Changing a nanobody residue by residue against a staphylococcal DUF1542 protein

The target is a DUF1542 domain-containing protein from Staphylococcus, and the sequence used here may be one domain of it.

Target sequence: MDQAKTTGNTEINNIQPEVVKKSLARQAIDEVAKVKKEKINQMLDATEEEKEAAKQKVDEEVIKAKNNINQATTNDGVNNAKTTGKNTIENIQPEVVKNQKQDKR
Starting nanobody: QVQLVESGGSLVQPGGSLRLSCAASGRTSSLKMMGWFRQAPGKEREFVAAISLFVGKTNYADSAKGRFTLSRDNTKNTVYLQMNSLKPDDTAVYYCAASTRYRAFRRAENYDYWGQGTQVTVSS

Here is the predicted structure of the unmutated complex.
Amino acid sequence: MDQAKTTGNTEINNIQPEVVKKSLARQAIDEVAKVKKEKINQMLDATEEEKEAAKQKVDEEVIKAKNNINQATTNDGVNNAKTTGKNTIENIQPEVVKNQKQDKR
Amino acid sequence: QVQLVESGGSLVQPGGSLRLSCAASGRTSSLKMMGWFRQAPGKEREFVAAISLFVGKTNYADSAKGRFTLSRDNTKNTVYLQMNSLKPDDTAVYYCAASTRYRAFRRAENYDYWGQGTQVTVSS
Repeated sequence: MDQAKTTGNTEINNIQPEVVKKSLARQAIDEVAKVKKEKINQMLDATEEEKEAAKQKVDEEVIKAKNNINQATTNDGVNNAKTTGKNTIENIQPEVVKNQKQDKR
Repeated sequence: QVQLVESGGSLVQPGGSLRLSCAASGRTSSLKMMGWFRQAPGKEREFVAAISLFVGKTNYADSAKGRFTLSRDNTKNTVYLQMNSLKPDDTAVYYCAASTRYRAFRRAENYDYWGQGTQVTVSS
């Protein structure tokens, strides 16, 4: 009944602290993205297509953040990559019309 | 700047297949989305399909779902529209479009760059 649970716990206990820190950081990015997508879904001023486009931007930033976490070589580097990724994701909004005009310039 | 060049438009019979290509050149690293629109004579330009270049997620118009597949090459500079089970109603000039922003993908106004178009004609 609990054999799979016991086996999984043994493997987790053998994980090095560095691997655990990166795994936890990637998990934090996933949670921020989930919460952000829920907030985007509730935005009354955005159409469904605008919401979908913003969620695709969230998906891009999740991938970038995880890559930066994976490439970090120090605990401070992992924490910095996590914090940068979280802030970037949290700032995503649907319909950035003013920024779009400046980007076309 | 970005330049888009479509190719692959042709005359085909109903039920046939066709593959359109759109090659992007220039400052392509700024692109976030690419897509296809089409315009039949006397009609407004309408959305067909779009792809998020970094993520690879696709979105289709209802008229394209199940028949058309949008994909990109490994370089991310070329997208393809595989069109199967073609119908006379698919006859149009097909335009490639690209955007530097994640915006609503069905709105032509949200795309910054446009190709010259390639003609697809489905006729017996």

The structures described here, and every verdict on whether a change helped or hurt binding, were computed, not measured in a laboratory.

The first step took the starting design as the current lead and made one change, A108P, late in the nanobody's CDR3 loop (residues are counted straight along each chain). The variant ranked about level with the lead, so the lead stayed as it was. Neither the alanine nor the proline had a steady contact with the target. Proline stiffens a backbone, but at this position that made no clear difference to the prediction.

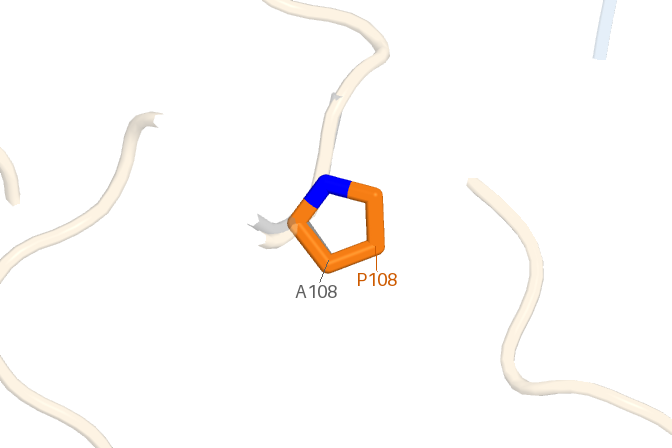
Close-up of A108P, with the old side chain in gray, the new one in orange and target residues in blue; the old binder is laid onto the new pose, and no target residue is close enough to be drawn. In every panel, a dashed line is a polar contact in that particular model; some don't hold up in repeat predictions, and the text doesn't count them.

The next step changed F54Y in CDR2. By the model, this variant was more likely to bind, and it became the current lead. F54 had rested against the target's E60, I63 and K64, and Y54 covered the same three residues. Tyrosine keeps the aromatic ring and adds a polar hydroxyl, which probably suits a patch that mixes charged residues with a greasy one. Elsewhere, the binder's S52 gained a hydrogen bond to the target's Q56, and its R103 gained a salt bridge with E95.

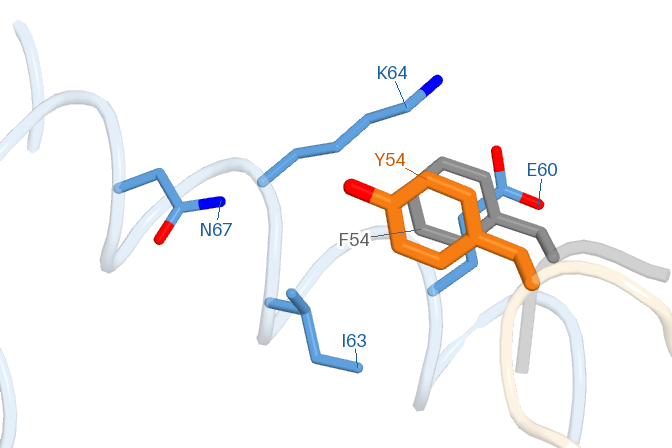
Close-up of F54Y beside the target's E60, I63, K64 and N67.

Two changes came together in the following step, N59F + Y102D, one in CDR2 and one in CDR3. The pair ranked lower than the current lead and was dropped. F59 actually gained contact, sitting against the target's E52 and Q56, where N59 had made only a glancing touch on Q56. Y102 had covered A53, Q56, K57 and E60 of the target and hydrogen-bonded to E60; D102 kept only K57 and placed its negative charge near that of E60. The contacts therefore point towards Y102D as the likelier problem, but the pair was not separated. The binder's R101 also lost a salt bridge with E95.

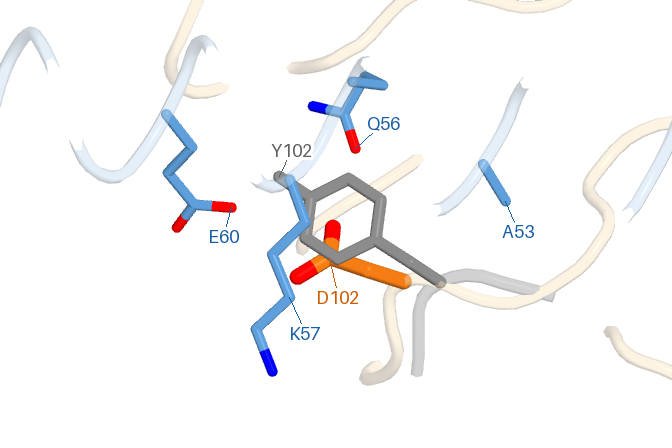
Close-up of Y102D beside the target's A53, Q56, K57 and E60.

Another pair followed, Y54W + R106Y, in CDR2 and CDR3. Its predicted affinity fell sharply, and the current lead was kept. W54 still lay against the target's E60, I63 and K64, as Y54 had. R106 had paired its positive charge with the target's E49, whereas Y106 hardly met that residue. The whole binder also shifted in its modelled position, and S52 lost its hydrogen bond to Q56. Losing a positive charge opposite a glutamate is a plausible cause, but the larger ring at 54 could have contributed to the shift.

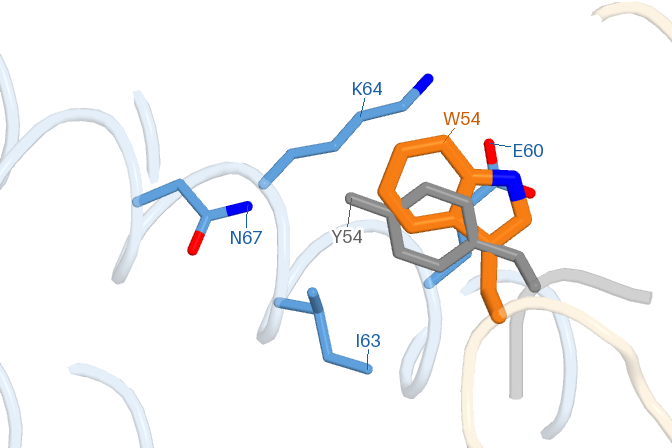
Close-up of Y54W beside the target's E60, I63, K64 and N67.

The changes in the next step were M33F + A108P, in CDR1 and CDR3. The pair scored above the current lead, and both changes were carried forward. M33 had no steady contact with the target, while F33 settled against its A53 and Q56. P108, like the alanine before it, stayed clear of the target. Since A108P alone had made little difference in the starting design, the new aromatic contact at 33 is the likelier source of the gain, though M33F was never tried by itself. The salt bridge between the binder's R103 and E95 was lost along the way.

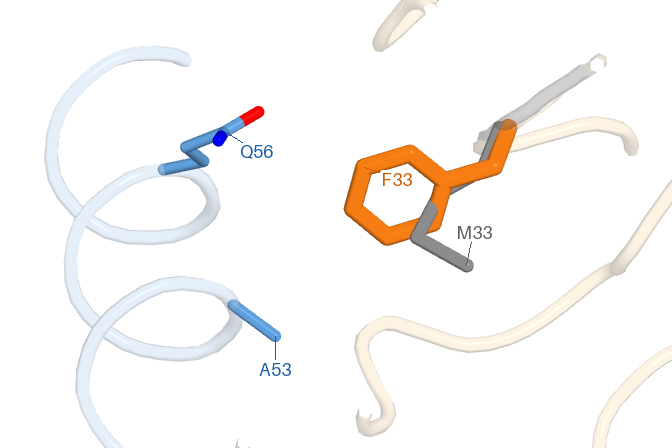
Close-up of M33F beside the target's A53 and Q56.

Position 54 came up again with Y54I. The variant was less likely to bind, by the model, and the current lead stayed in place. Y54 had spread over the target's E60, I63 and K64, but I54 reached only E60. Isoleucine is greasy but smaller than tyrosine and has no ring or hydroxyl, so it probably covers too little of this patch. R101 in CDR3 also lost some of its contact with E95.

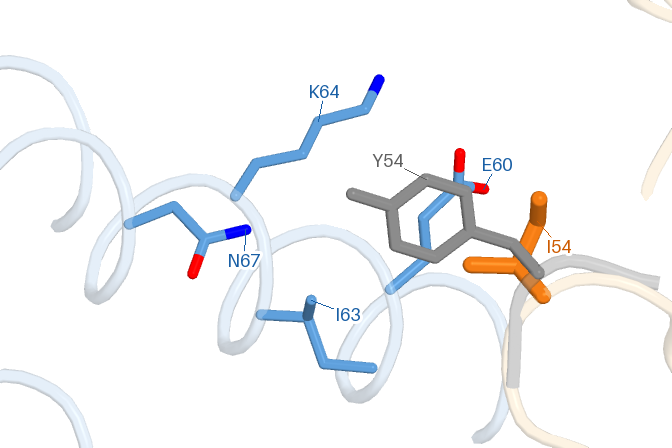
Close-up of Y54I beside the target's E60, I63, K64 and N67.

R106P was next, in the middle of CDR3. The change was predicted to be strongly damaging and was not kept. R106 had lain against the target's E49 and formed a salt bridge with it. With proline there, the model could no longer settle on a dependable placement of the binder, so there are no new contacts to compare. Proline removes the positive charge and also restricts the backbone, and either could be responsible.

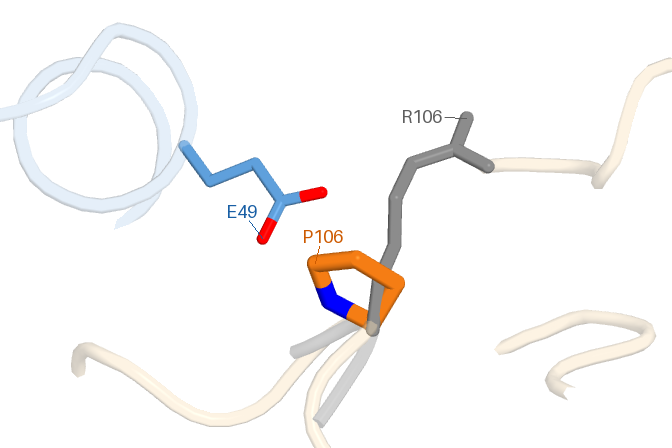
Close-up of R106P, the variant laid onto the earlier design's pose, beside the target's E49.

Two residues earlier in the same loop, the change was A104I. This variant ranked far below the current lead, which was left unchanged. A104 had sat snugly against the target's E49. With isoleucine, the predicted binding arrangement became unreliable, so its contacts can't be read. The likeliest reason is size: a branched, bulkier side chain may not fit where a small alanine did.

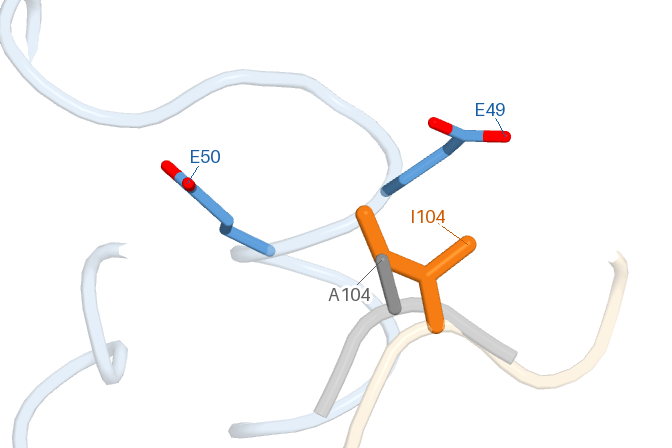
Close-up of A104I beside the target's E49 and E50.

K57S swapped a long, positively charged side chain in CDR2 for a short, neutral one. Predicted affinity dropped by a large margin, and the lysine was retained. The binder's K57 had formed a salt bridge with the target's E52 and lain along Q56; S57 only grazed Q56. R106 picked up a salt bridge with E52 in its place, but that did not rescue the prediction. Losing lysine's charge and reach probably mattered, as may the loss of S52's hydrogen bond to Q56.

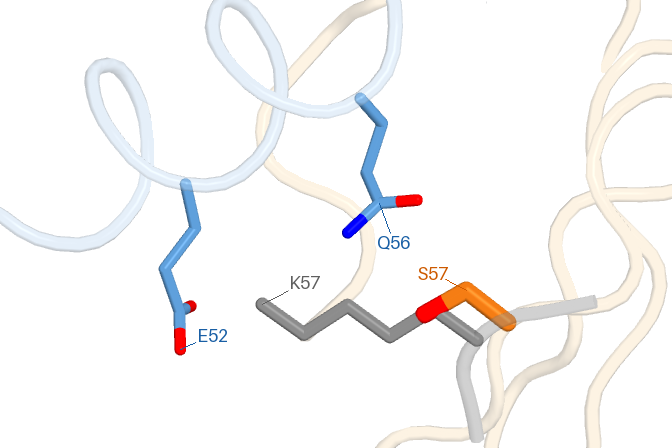
Close-up of K57S beside the target's E52 and Q56.

R101K, in CDR3, exchanged one positively charged residue for another. The variant scored below the current lead and was set aside. R101 had both lain against the target's E95 and formed a salt bridge with it, while K101 made only slight contact there. Charge alone was evidently not enough in the model. Arginine's larger, flatter charged group may simply hold on to this glutamate better.

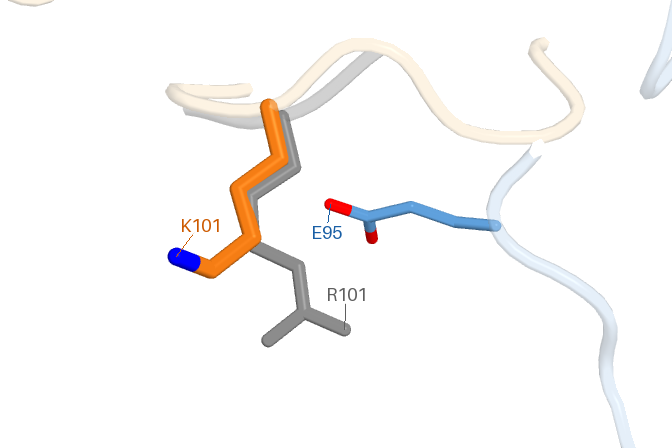
Close-up of R101K beside the target's E95.

The nearby arginine was changed in the next step, R103L. It too was predicted to be a step down, so R103 stayed. Both R103 and L103 lay against the target's E95, but leucine brings no charge to answer the glutamate's, which is a reasonable explanation for the drop. There were knock-on effects as well: F33 lost its contact with A53 and R101 its packing against E95, while N59 gained a hydrogen bond to Q56.

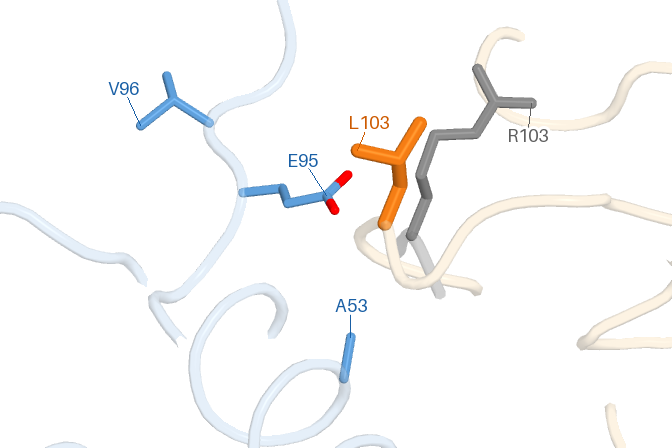
Close-up of R103L beside the target's A53, E95 and V96.

F105S replaced a large aromatic residue in CDR3 with a small polar one. By the model, the variant was much less likely to bind, and F105 was kept. In the current lead, F105 had rested against the target's E52. With serine, no trustworthy placement emerged, so the new contacts are unknown. The loss of a bulky, greasy ring is the simplest explanation.

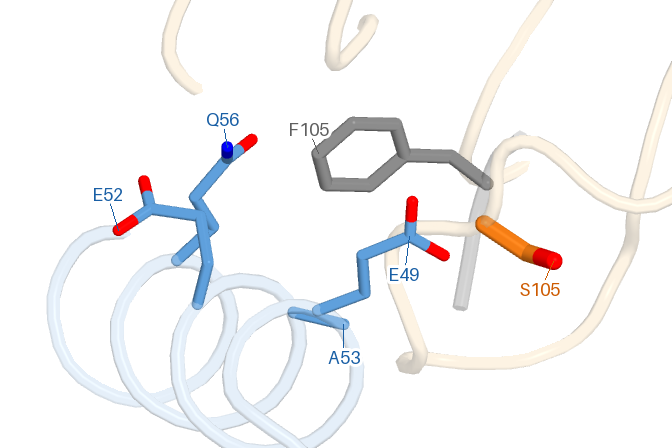
Close-up of F105S, the variant laid onto the earlier design's pose, beside the target's E49, E52, A53 and Q56.

S99L fell at the start of CDR3. The change was predicted to be advantageous, and the variant became the current lead. Neither S99 nor L99 had a steady contact with the target, so any benefit must be indirect. Around it, R103 regained its salt bridge with E95, N59 hydrogen-bonded to Q56, and A104 reached E50. Against that, F33 lost its packing on A53 and Q56, and the binder's K57 lost its salt bridge with E52. This mixed picture doesn't fully explain the gain; leucine may have helped by steadying the loop from within.

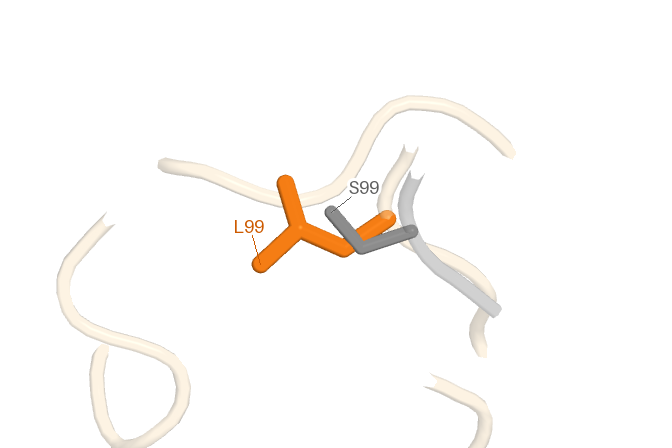
Close-up of S99L, with no target residue close enough to be drawn.

Position 102 returned with Y102Q. The variant ranked far lower than the current lead and was rejected. Y102 had covered the target's A53, Q56, K57 and E60 and hydrogen-bonded to E60. Q102 kept the hydrogen bond but otherwise lay only against the target's K57. Since the polar link survived, the missing aromatic surface is the likelier cause. S52 also lost its hydrogen bond to Q56.

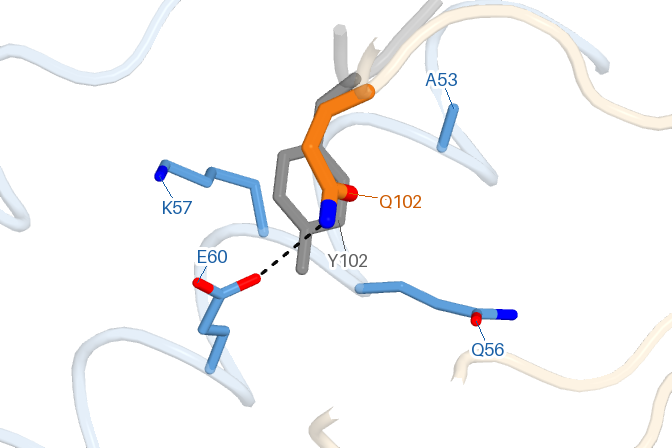
Close-up of Y102Q beside the target's A53, Q56, K57 and E60.

F33K tested a charged residue at the CDR1 position. It was predicted to be heavily damaging, and F33 remained. By this point F33 only brushed the target's Q56, and K33 made a hydrogen bond to it, which looks like a local improvement. Elsewhere, though, K32 lost its salt bridge with E60, and Y54 lost its contact with the same residue. A second positive charge right beside K32 may have disturbed that arrangement.

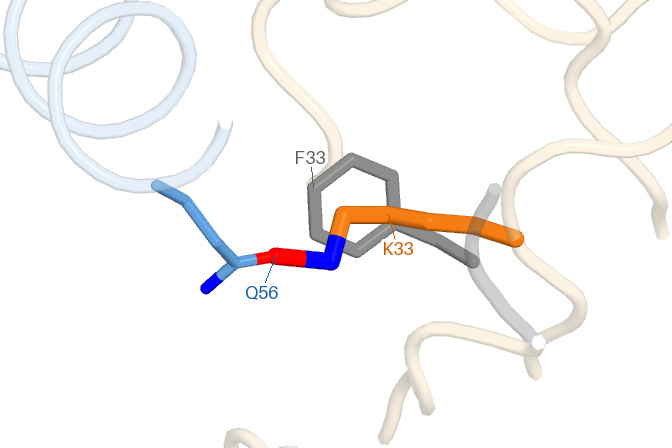
Close-up of F33K beside the target's Q56.

In CDR2, the next change was V55D. Predicted affinity fell a long way, and the valine was kept. V55 had lain against the target's D59 and E60. D55 instead brought a negative charge close to that of D59. Repulsion between like charges, on a stretch that is already acidic, is the probable reason.

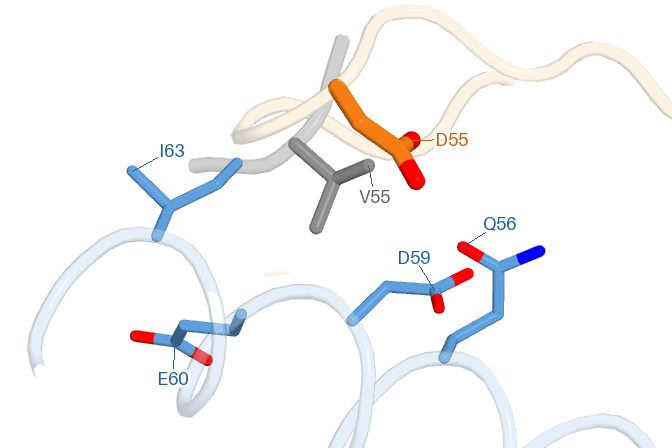
Close-up of V55D beside the target's Q56, D59, E60 and I63.

Y54E put a negative charge at position 54. The variant ranked below the current lead and was not carried forward. Y54 had covered the target's E60, I63 and K64. E54 formed a salt bridge with K64 but sat near the like charge of E60, and K32 lost its own salt bridge with E60. One new attraction apparently did not make up for the added repulsion and the lost ring.

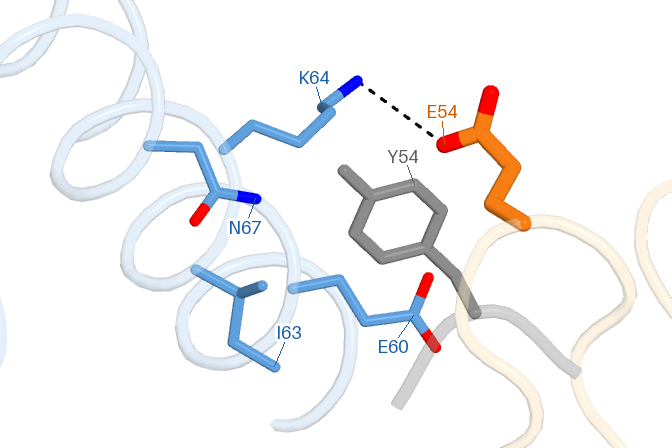
Close-up of Y54E beside the target's E60, I63, K64 and N67.

That left the design from the S99L step as the best overall. It differs from the start by M33F, F54Y, S99L and A108P, and it is predicted to be far more likely to bind than the starting nanobody.

Final nanobody: QVQLVESGGSLVQPGGSLRLSCAASGRTSSLKFMGWFRQAPGKEREFVAAISLYVGKTNYADSAKGRFTLSRDNTKNTVYLQMNSLKPDDTAVYYCAALTRYRAFRRPENYDYWGQGTQVTVSS

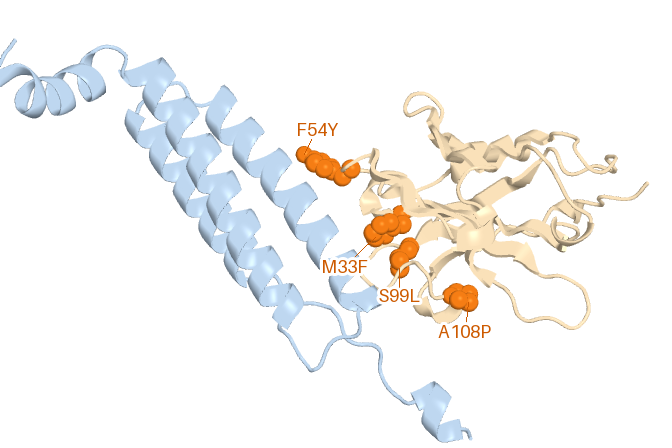
The whole final complex, with the target in pale blue, the binder in pale orange and the side chains that differ from the start as orange spheres.

The target's face is a helical surface crowded with glutamates, and the predictions favor a binder that meets it with aromatic rings and positive charges. Around E60, I63 and K64, position 54 wants an aromatic residue. Tyrosine ranked above phenylalanine, isoleucine and glutamate, while tryptophan was tried only alongside R106Y and remains an open question. Position 102 also favors tyrosine, whose ring covers A53, Q56, K57 and E60; glutamine kept the hydrogen bond to E60 and still fell far behind. Valine suits position 55, beside D59 and E60.

Arginines at 101 and 103 are favored opposite E95, where neither lysine at 101 nor leucine at 103 did as well. Arginine at 106 is also worth keeping near E49 and E52, although the tyrosine tried there came with a second change. Lysine at 57 was clearly preferred to serine, but its salt bridge with E52 can't be essential, because the final design lacks it. Position 104 seems to need something small, and position 105 something large and aromatic.

At position 33, phenylalanine arrived together with A108P, so its benefit is likely but not isolated; lysine there was strongly disfavored. Leucine at 99 is a reminder that a residue can improve a prediction without touching the target. Above all, the predictions advise against adding negative charge to this binding surface: V55D and Y54E both ranked lower, as did Y102D in its pair with N59F.